# A minibinder against an ArpU family transcriptional regulator

Our starting design was a 63-residue minibinder with two helices and a long acidic tail. It lay against a largely helical surface, rich in arginine and lysine, on an ArpU family transcriptional regulator, of which the sequence here may be a single domain.

Target: MERIEFVENVNLGVGIDQRATARKVRIFLKYTFSDYLIKAGYHRTDLTSPQLDVVGISAHSGSNSAESKMMRIFDMQNRCKAVYHAISCCKDSSKQPFRTILKSLYIDELEDWQVADKIGYSDSRYDDLKRYALCQFADAIDTWKTLYEVNIPDLKVPEK

Starting binder: DDEEELQEELEEVFLADADDPEERRRSRRFIRRYVRSWRRRRENGEDDDDDFDFDEDEEDEEE

Folding the sequences together gives this model.
Amino acid sequence: MERIEFVENVNLGVGIDQRATARKVRIFLKYTFSDYLIKAGYHRTDLTSPQLDVVGISAHSGSNSAESKMMRIFDMQNRCKAVYHAISCCKDSSKQPFRTILKSLYIDELEDWQVADKIGYSDSRYDDLKRYALCQFADAIDTWKTLYEVNIPDLKVPEK
Amino acid sequence: DDEEELQEELEEVFLADADDPEERRRSRRFIRRYVRSWRRRRENGEDDDDDFDFDEDEEDEEE
């Protein structure tokens, strides 16, 4: 347990300011992700539905102006999907419950104390785990924004 | 300057893909409030990971 987890954590932490990265991710997930959802026509809980792809496909158009509006909607929907996949691919074990933390905070909109209680950790340990989860998200979103071909800002802050 | 770096980071998050002038104006206002709150906490010696409470500032704007 110790050696494998240590190697994975070192790989995530090289060259970044973890506190600044976590802050940038928190702001992104709380405010920018909300804006994407509104523009996509989604509610946060829609992303957990097995019917997401069916619900998210709704448009056809015969005009250039309507086509441009629909392409923006599809772009926002793809950003939401990229965000959800980045959360979903995070580690989720009893010692590293990062996916549970992120879904509880940013999909289910629970408070920090509710999530700490849910995963069974002290406030101090929860704060550490939350920071690690946010940093893992910052790395994971790079892959998913590329796969979905969407323009999500870089959330990693380099260490000075 | 840490404050200037924070402002640039927030601008990347909020303004990079915002074409609507009213949306840009709202985002700049949020960034200014966030930076002001962050500076105040640092001046008070607080090391916070807490999120900015946007709703409290909205009440102050309604006179």
């Amino acid at each position: 347990m110790e050696r494998i987890e240590f190697v994975e954590n070192v790989n995530l932490g090289v060259g970044i300011d973890q506190r600044a990265t976590a802050r940038k991710v928190r702001i992104f997930l709380k405010y920018t992700f909300s804006d994407y959802l509104i523009k996509a026509g989604y509610h946060r809980t829609d992303l957990t539905s097995p019917q997401l792809d069916v619900v998210g496909i709704s448009a056809h158009s015969g005009s250039n102006s309507a086509e441009s509006k629909m392409m923006r909607i599809f772009d926002m929907q793809n950003r939401c999907k990229a965000v959800y996949h980045a959360i979903s691919c995070c580690k989720d074990s009893s010692k590293q419950p990062f996916r549970t933390i992120l879904k509880s905070l940013y999909i289910d909109e629970l408070e920090d104390w509710q999530v700490a209680d849910k995963i069974g950790y002290s406030d101090s340990r929860y704060d550490d785990l939350k920071r690690y989860a946010l940093c893992q998200f910052a790395d994971a979103i790079d892959t998913w924004k590329t796969l979905y071909e969407v323009n999500i800002p870089d959330l990693k802050v380099p260490e000075k | 300057d840490d404050e200037e770096e924070l402002q640039e980071e927030l601008e990347e998050v909020f303004l990079a893909d915002a074409d609507d002038p009213e949306e840009r104006r709202r985002s700049r206002r949020f960034i200014r409030r966030y930076v002001r709150s962050w500076r105040r906490r640092r001046e008070n010696g607080e090391d916070d990971d807490d999120d900015f409470d946007f709703d409290e500032d909205e009440e102050d704007e309604e006179e």

At the center, the binder's Leu10, Val13 and Phe14 in helix 1, with Phe30 and Tyr34 in helix 2, covered a patch formed by the target's Ile27, Phe28 and Tyr31. Salt bridges ran around the edge, among them binder Glu12 to target Lys24 and binder Asp17 to target Arg79. Everything that follows, structures and binding effects alike, is a prediction: plausible, but unmeasured.

Each round changed the current lead, the best design up to that point, and was judged against it.

## Helix 1 and the acidic tail

Round 1 changed Glu9 to Gly in the binder's first helix, and the design ranked worse. The glutamate had rested against the target's Lys24 and Val157; with glycine, the binder could not be placed with confidence. Glycine offers no side chain and tends to loosen helices, but the lost negative charge may have mattered as well.

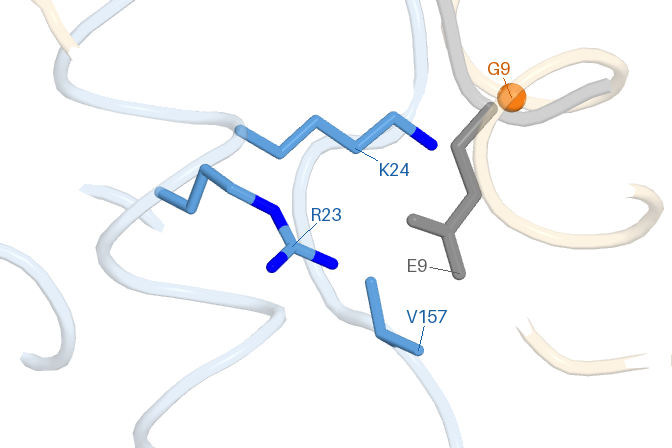
Glu9 to Gly, laid onto the earlier pose by target Arg23, Lys24 and Val157, with the old side chain in gray, the new in orange and target residues in blue. These views use one predicted model apiece and draw its polar contacts as dashes; the text goes by what most predictions agree on, which may be fewer bonds.

In round 2, the swap was Phe52 to Pro in the tail, and computed binding went up. Phe52 had made a backbone hydrogen bond to the target's Tyr31, whereas proline only grazed Tyr31 and neighboring Lys30. Those contacts don't explain the gain, though proline may have helped by stiffening a floppy segment. This became the current lead.

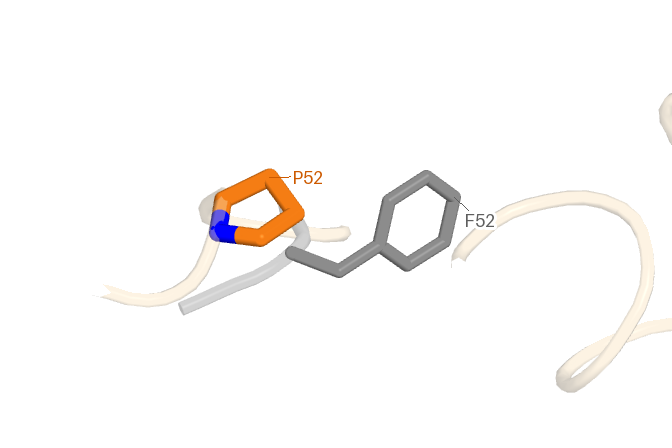
Phe52 to Pro, with no target residue near enough to be drawn.

Round 3 combined Asp47 to Val with Asp49 to Ala, a pair of tail swaps expected to reduce affinity. Both aspartates had formed salt bridges with the target's Arg19. Asp49 had also paired with Arg131 and made a backbone hydrogen bond to Arg26, despite lying near the target's acidic Asp127. The variant had no reliable placement. Removing acids from beside these arginines was the likely cost, but we can't divide it between the swaps.

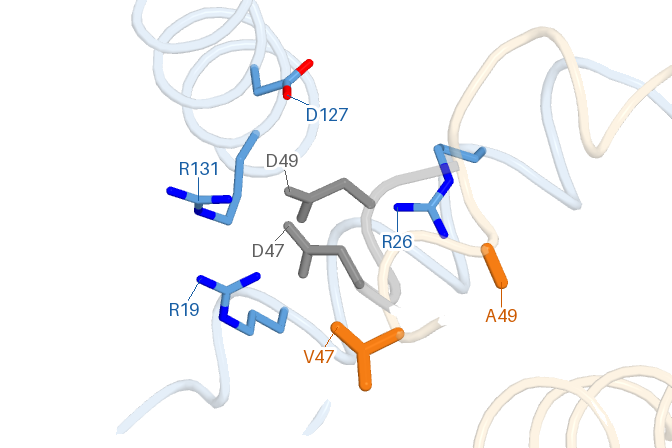
Asp47 to Val and Asp49 to Ala, laid onto the earlier pose by target Arg19, Arg26, Asp127 and Arg131.

Further along the tail, round 4 took Phe54 to Leu, and the ranking was about the same. Either side chain just brushed the target's Tyr31, so the aromatic ring seemed to add little. The current lead stayed.

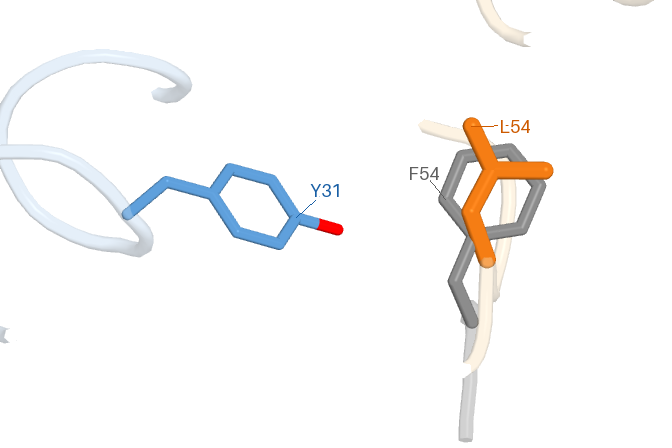
Phe54 to Leu beside target Tyr31.

With Asp51 to Phe in round 5, computed binding went down. This tail aspartate had lain against the target's Arg26 and formed a salt bridge with it. A phenyl ring can stack on arginine but cannot balance its charge, which may be why no convincing binding arrangement emerged.

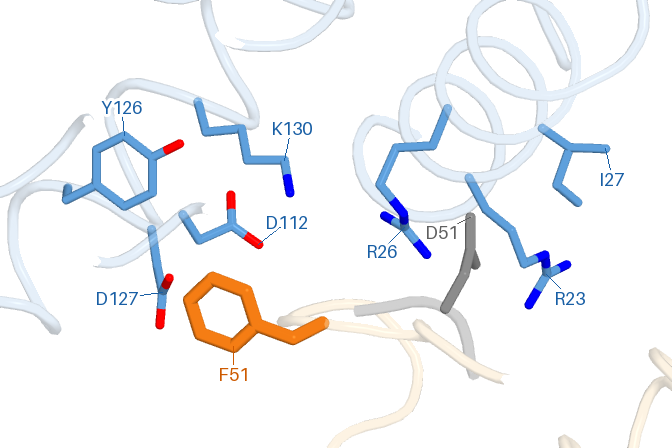
Asp51 to Phe, laid onto the earlier pose among target residues including Arg23, Arg26, Ile27 and Lys130.

## The two helices and their neighbors

Round 6 changed Glu9 to Tyr, and the design ranked far worse. In the current lead, Glu9 made a salt bridge with the target's Arg23 in addition to touching Lys24 and Val157. Tyrosine brought plenty of surface for packing but no charge, and the binder's position became uncertain. Simply filling the space was apparently not enough.

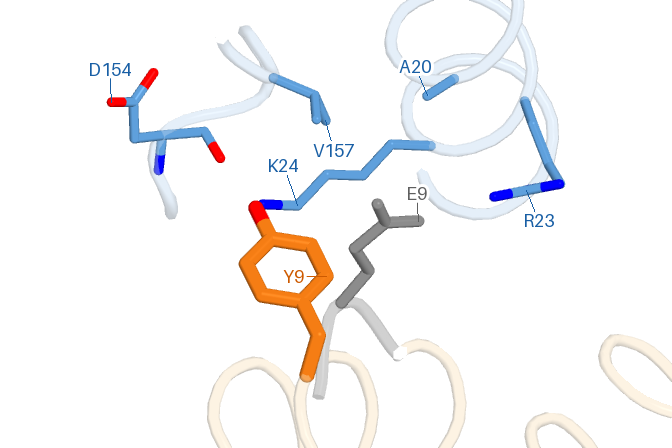
Glu9 to Tyr, laid onto the earlier pose near target Arg23, Lys24, Asp154 and Val157.

Round 7 paired Glu9 to Tyr with Phe14 to Tyr, and computed binding fell sharply. Phe14, also in helix 1, had nestled against the target's Ile27 and Tyr31, and the swap added a hydroxyl to that ring. No dependable complex was predicted. Since Tyr9 alone had already caused a large drop, we learned little about Tyr14.

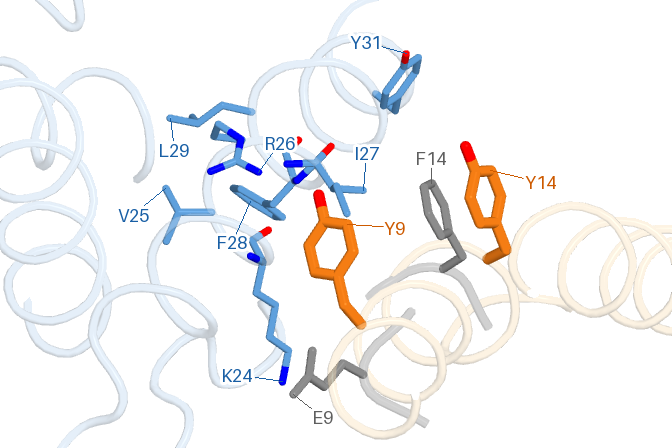
Glu9 to Tyr with Phe14 to Tyr, laid onto the earlier pose near target Lys24, Ile27, Phe28 and Tyr31.

In helix 2, round 8 took Glu23 to Leu, which was expected to reduce affinity. The binder's glutamate had mixed company: a salt bridge with the target's Lys39, but also the like charge of Asp35 close by. Leucine removed both attraction and repulsion, and left the docking in doubt. On balance, the salt bridge seemed worth the awkward neighbor.

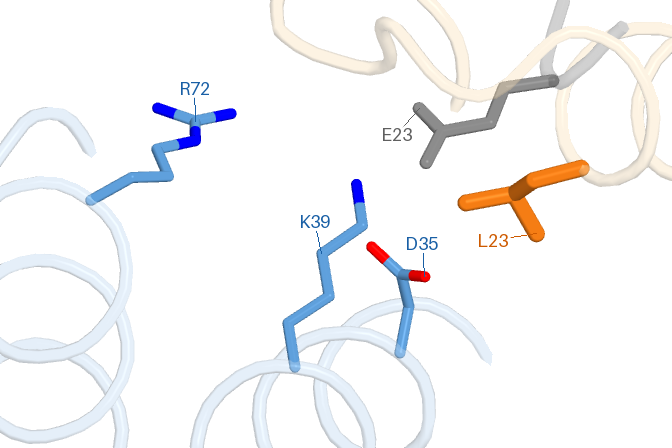
Glu23 to Leu near target Asp35, Lys39 and Arg72.

Round 9 made the swap Glu9 to Gln, and it ranked far worse. Glutamine has nearly the size and shape of glutamate and suits a helix, yet it cannot form the salt bridge with the target's Arg23. The binder again lacked a trustworthy placement. Glycine, tyrosine and glutamine all removed the negative charge, making that loss the simplest shared explanation.

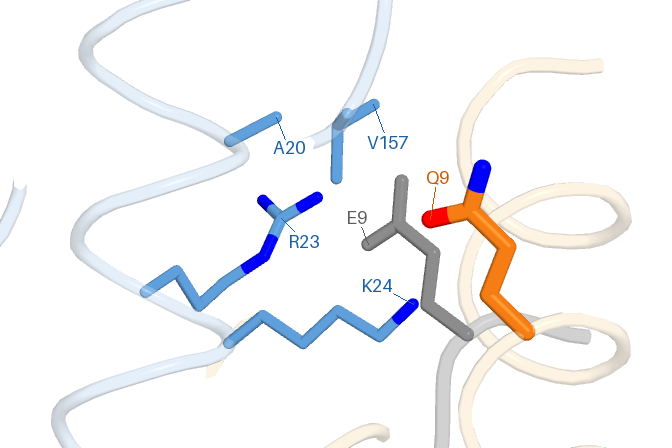
Glu9 to Gln, laid onto the earlier pose by target Ala20, Arg23, Lys24 and Val157.

For round 10, Glu9 to Tyr came with Phe30 to Tyr, and computed binding went down. The binder's Phe30, in helix 2, had leaned on the target's Tyr31, while Glu9 had paired with Arg23. The drop was milder than with Tyr9 alone, but with the complex still poorly defined, no contact could account for the difference.

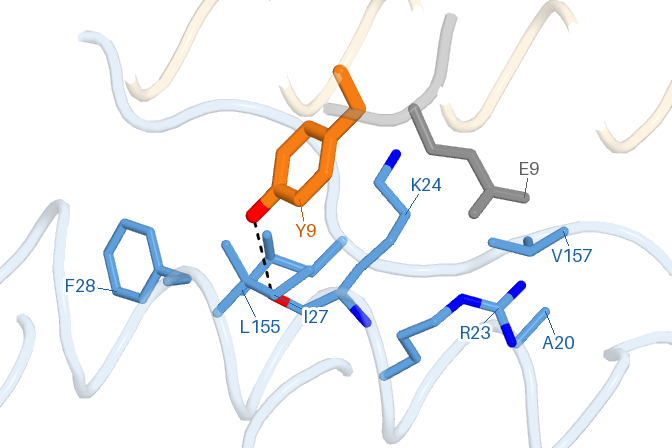
Glu9 to Tyr, one of this round's swaps, near target Arg23, Lys24, Ile27 and Val157.

Round 11 brought together Val13 to Leu in helix 1 and Phe54 to Leu in the tail, and the pair was expected to enhance affinity. Val13 had touched the target's Lys24 and Phe28; the longer leucine kept those contacts and reached Ile27 and Pro153. Leu54 still only skimmed Tyr31. Elsewhere, binder Phe14 now met target Thr32, Asp51 met target Lys30, and Pro52 gained a backbone hydrogen bond to Tyr31.

Because Leu54 alone had made no real difference, Leu13 was the likelier source of the gain, presumably by filling the hydrophobic patch more completely. Both swaps went into the current lead.

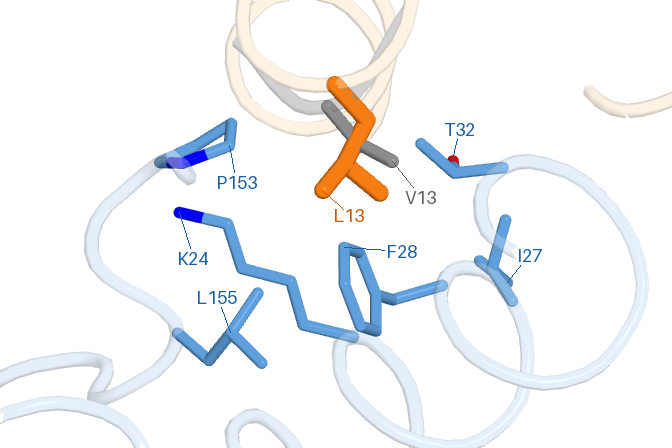
Val13 to Leu among target Lys24, Ile27, Phe28, Thr32, Pro153 and Leu155.

In round 12, Glu9 to Gln was joined by Asp49 to Glu, and the design ranked far worse. Glu9 had been paired with the target's Arg23, and Asp49 with Arg19. The tail swap kept its charge while the helix swap did not, so suspicion fell on Gln9, although the uncertain placement left no new contacts to inspect.

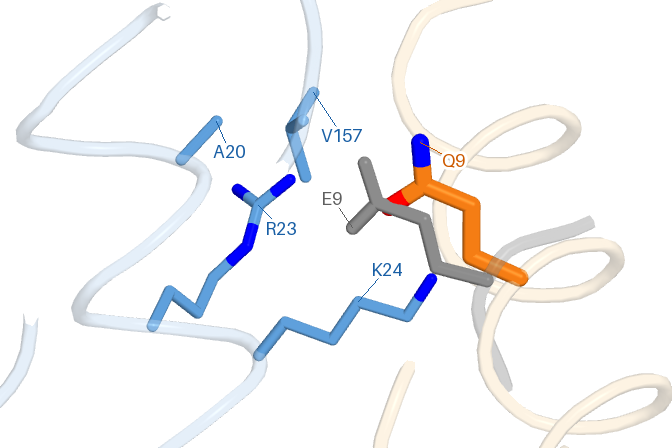
Glu9 to Gln, one of this round's swaps, laid onto the earlier pose by target Arg23, Lys24 and Val157.

Round 13 applied Glu9 to Gln by itself, and computed binding dropped steeply. In place of a glutamate that bridged to the target's Arg23 and lay along Lys24, there was a neutral amide, and no well-defined complex. So this swap sufficed for a large loss, even with Leu13 in place.

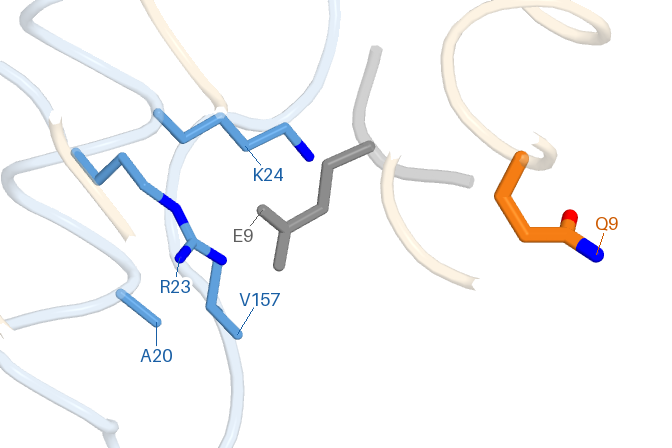
Glu9 to Gln alone, laid onto the earlier pose near target Ala20, Arg23, Lys24 and Val157.

## Helix 2 and the tail

Round 14 changed the binder's Phe30 to Lys, and the design ranked far better. The ring had rested on the target's Tyr31, yet the lysine made no lasting contact with the target at all. The gains appeared elsewhere: binder Leu13 formed a backbone hydrogen bond to target Thr32, and binder Asp17 formed one to Lys39 while settling against Met76. Meanwhile Leu13 lost Pro153, Phe14 lost Thr32, and Asp49 lost its salt bridge with Arg19.

The benefit was therefore probably indirect. Removing the ring may have let the binder seat itself differently, though the contacts don't establish that. Lys30 was carried into the current lead.

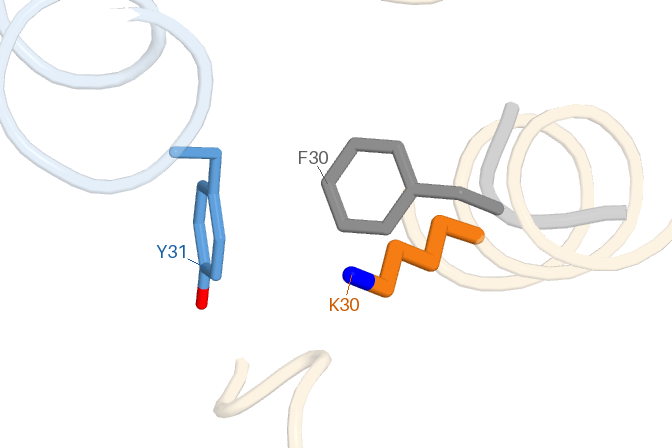
Phe30 to Lys beside target Tyr31.

In round 15, Asp53 to Tyr and Leu54 to Tyr together were expected to reduce affinity greatly. Asp53 had only grazed the target's Tyr31, but by now Leu54 both lay against that residue and made a backbone hydrogen bond to it. Neither tyrosine kept a steady hold on the target, and binder Tyr34 lost Arg23. Fresh contacts, from Leu13 to Pro153 and from Asp49 to Arg19 and Arg26, did not compensate. The pair seemed to dislodge this stretch of tail, and neither swap could be blamed alone.

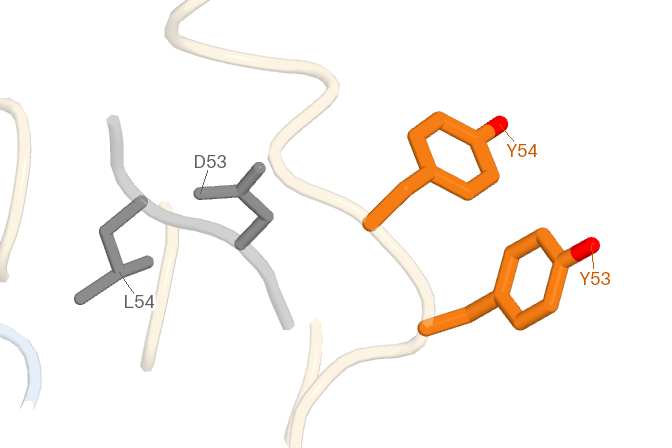
Asp53 to Tyr and Leu54 to Tyr, with the old binder laid onto the new pose and no target residue close enough to draw.

Round 16 took Asp49 to Glu, and computed binding was essentially unchanged. The longer acid formed salt bridges with the target's Arg19 and Arg131 and touched Arg26, while remaining near the like-charged Asp127. But binder Asp47 also drew close to Asp127, and Asp48 lost its salt bridge with Arg23. Gains and losses may have cancelled, and the current lead kept its aspartate.

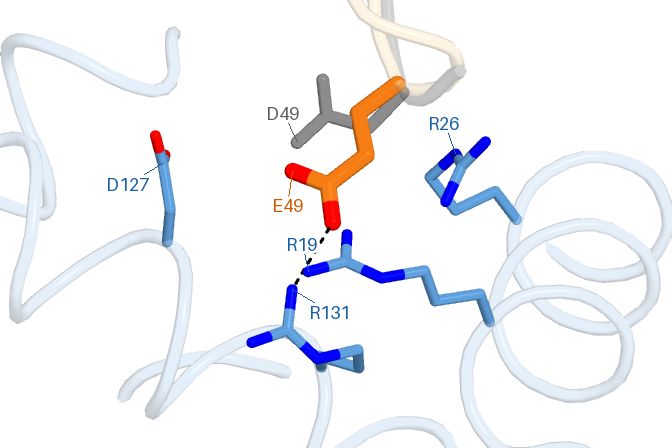
Asp49 to Glu among target Arg19, Arg26, Asp127 and Arg131.

With Asp51 to Tyr, round 17 ranked worse. The tyrosine lay against the target's Arg26, Lys30 and Tyr31 and hydrogen-bonded to Tyr106, but the salt bridge with Arg26 was gone. Binder Leu13 gained Pro153 and Tyr34 traded Arg23 for Tyr31, while Leu54 lost its backbone hydrogen bond to Tyr31 and Asp55 slipped off that ring. Taken with the phenylalanine result, this suggested that charge served position 51 better than aromatic bulk.

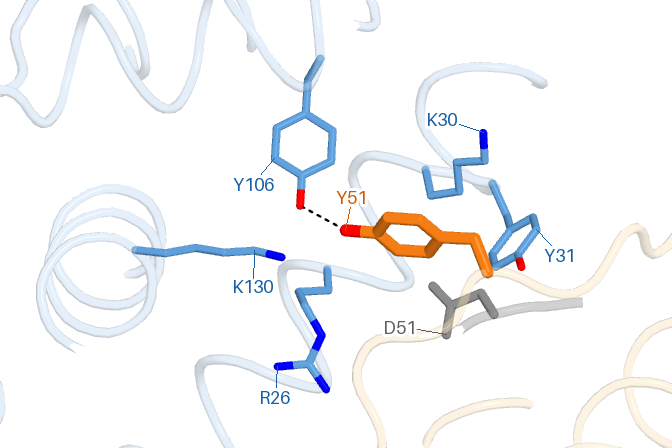
Asp51 to Tyr, with the old binder laid onto the new pose, near target Arg26, Lys30, Tyr31 and Tyr106.

Round 18 changed Glu61 to Asp, near the tip of the tail, and the ranking held about level. Neither residue had a persistent contact with the target, and the charge stayed the same, so there was presumably little to gain or lose. The swap was not kept.

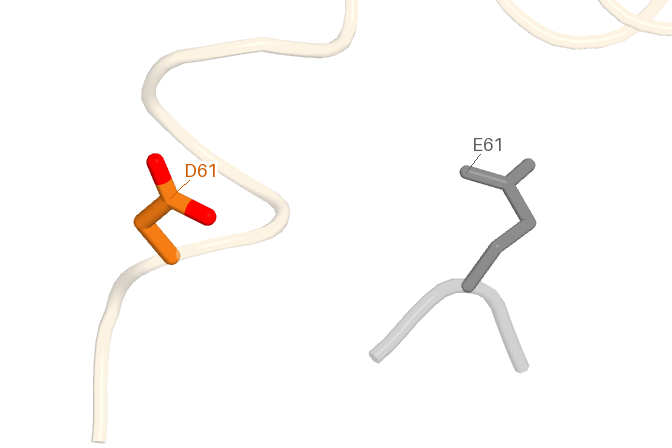
Glu61 to Asp, with the old binder laid onto the new pose and no target residue within drawing distance.

In round 19, the swap was Trp38 to Lys in helix 2, and computed binding went down a long way. Tryptophan had only lightly touched the target's Arg23, whereas lysine put a positive charge near Arg26. Binder Tyr34 and Asp48 both lost their contacts with Arg23, although Asp49 gained a backbone hydrogen bond to Arg26. Repulsion was a plausible cause, and the large ring may also have supported its neighbors.

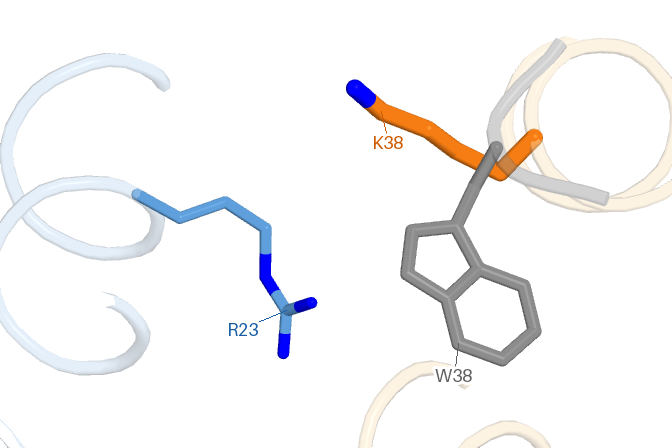
Trp38 to Lys beside target Arg23.

## The interface as a whole

The best design overall came from round 14. It carried Phe52 to Pro, Val13 to Leu, Phe54 to Leu and Phe30 to Lys, and it ranked far better than the start, with a confidently predicted interface.

Final binder: DDEEELQEELEELFLADADDPEERRRSRRKIRRYVRSWRRRRENGEDDDDDPDLDEDEEDEEE

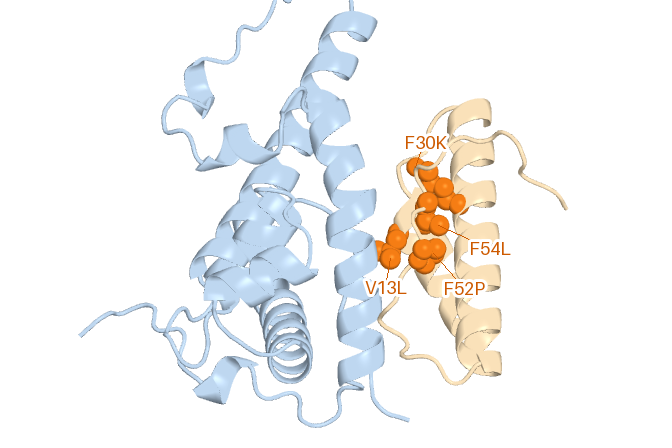
The whole final complex, with the target in pale blue, the binder in pale orange and side chains that differ from the start as orange spheres.

So what did this target want? The predictions favored a hydrophobic center surrounded by acids. Binder Leu10, Leu13, Phe14 and Tyr34 covered the patch around the target's Ile27, Phe28 and Tyr31, with leucine apparently preferred to valine at position 13. In the tail, Pro52 and Leu54 made backbone hydrogen bonds to Tyr31. At binder position 30, lysine without a steady contact was much preferred to a ring that touched the target.

Around the rim, the clearest preference was for a negative charge at binder position 9, facing the target's Arg23. The predictions also favored Glu23 opposite target Lys39, Asp51 opposite Arg26, and retaining acids in the stretch from 47 to 49, where position 49 accepted either aspartate or glutamate. Binder Asp2, Glu5, Glu12, Asp17 and Asp19 made further salt bridges, but were never varied.

The changes to avoid, by these predictions, were neutralizing the acids at positions 9, 23 and 51, even in exchange for more packing, putting tyrosines at 53 and 54 together, and replacing Trp38 with a positive charge near the target's Arg26.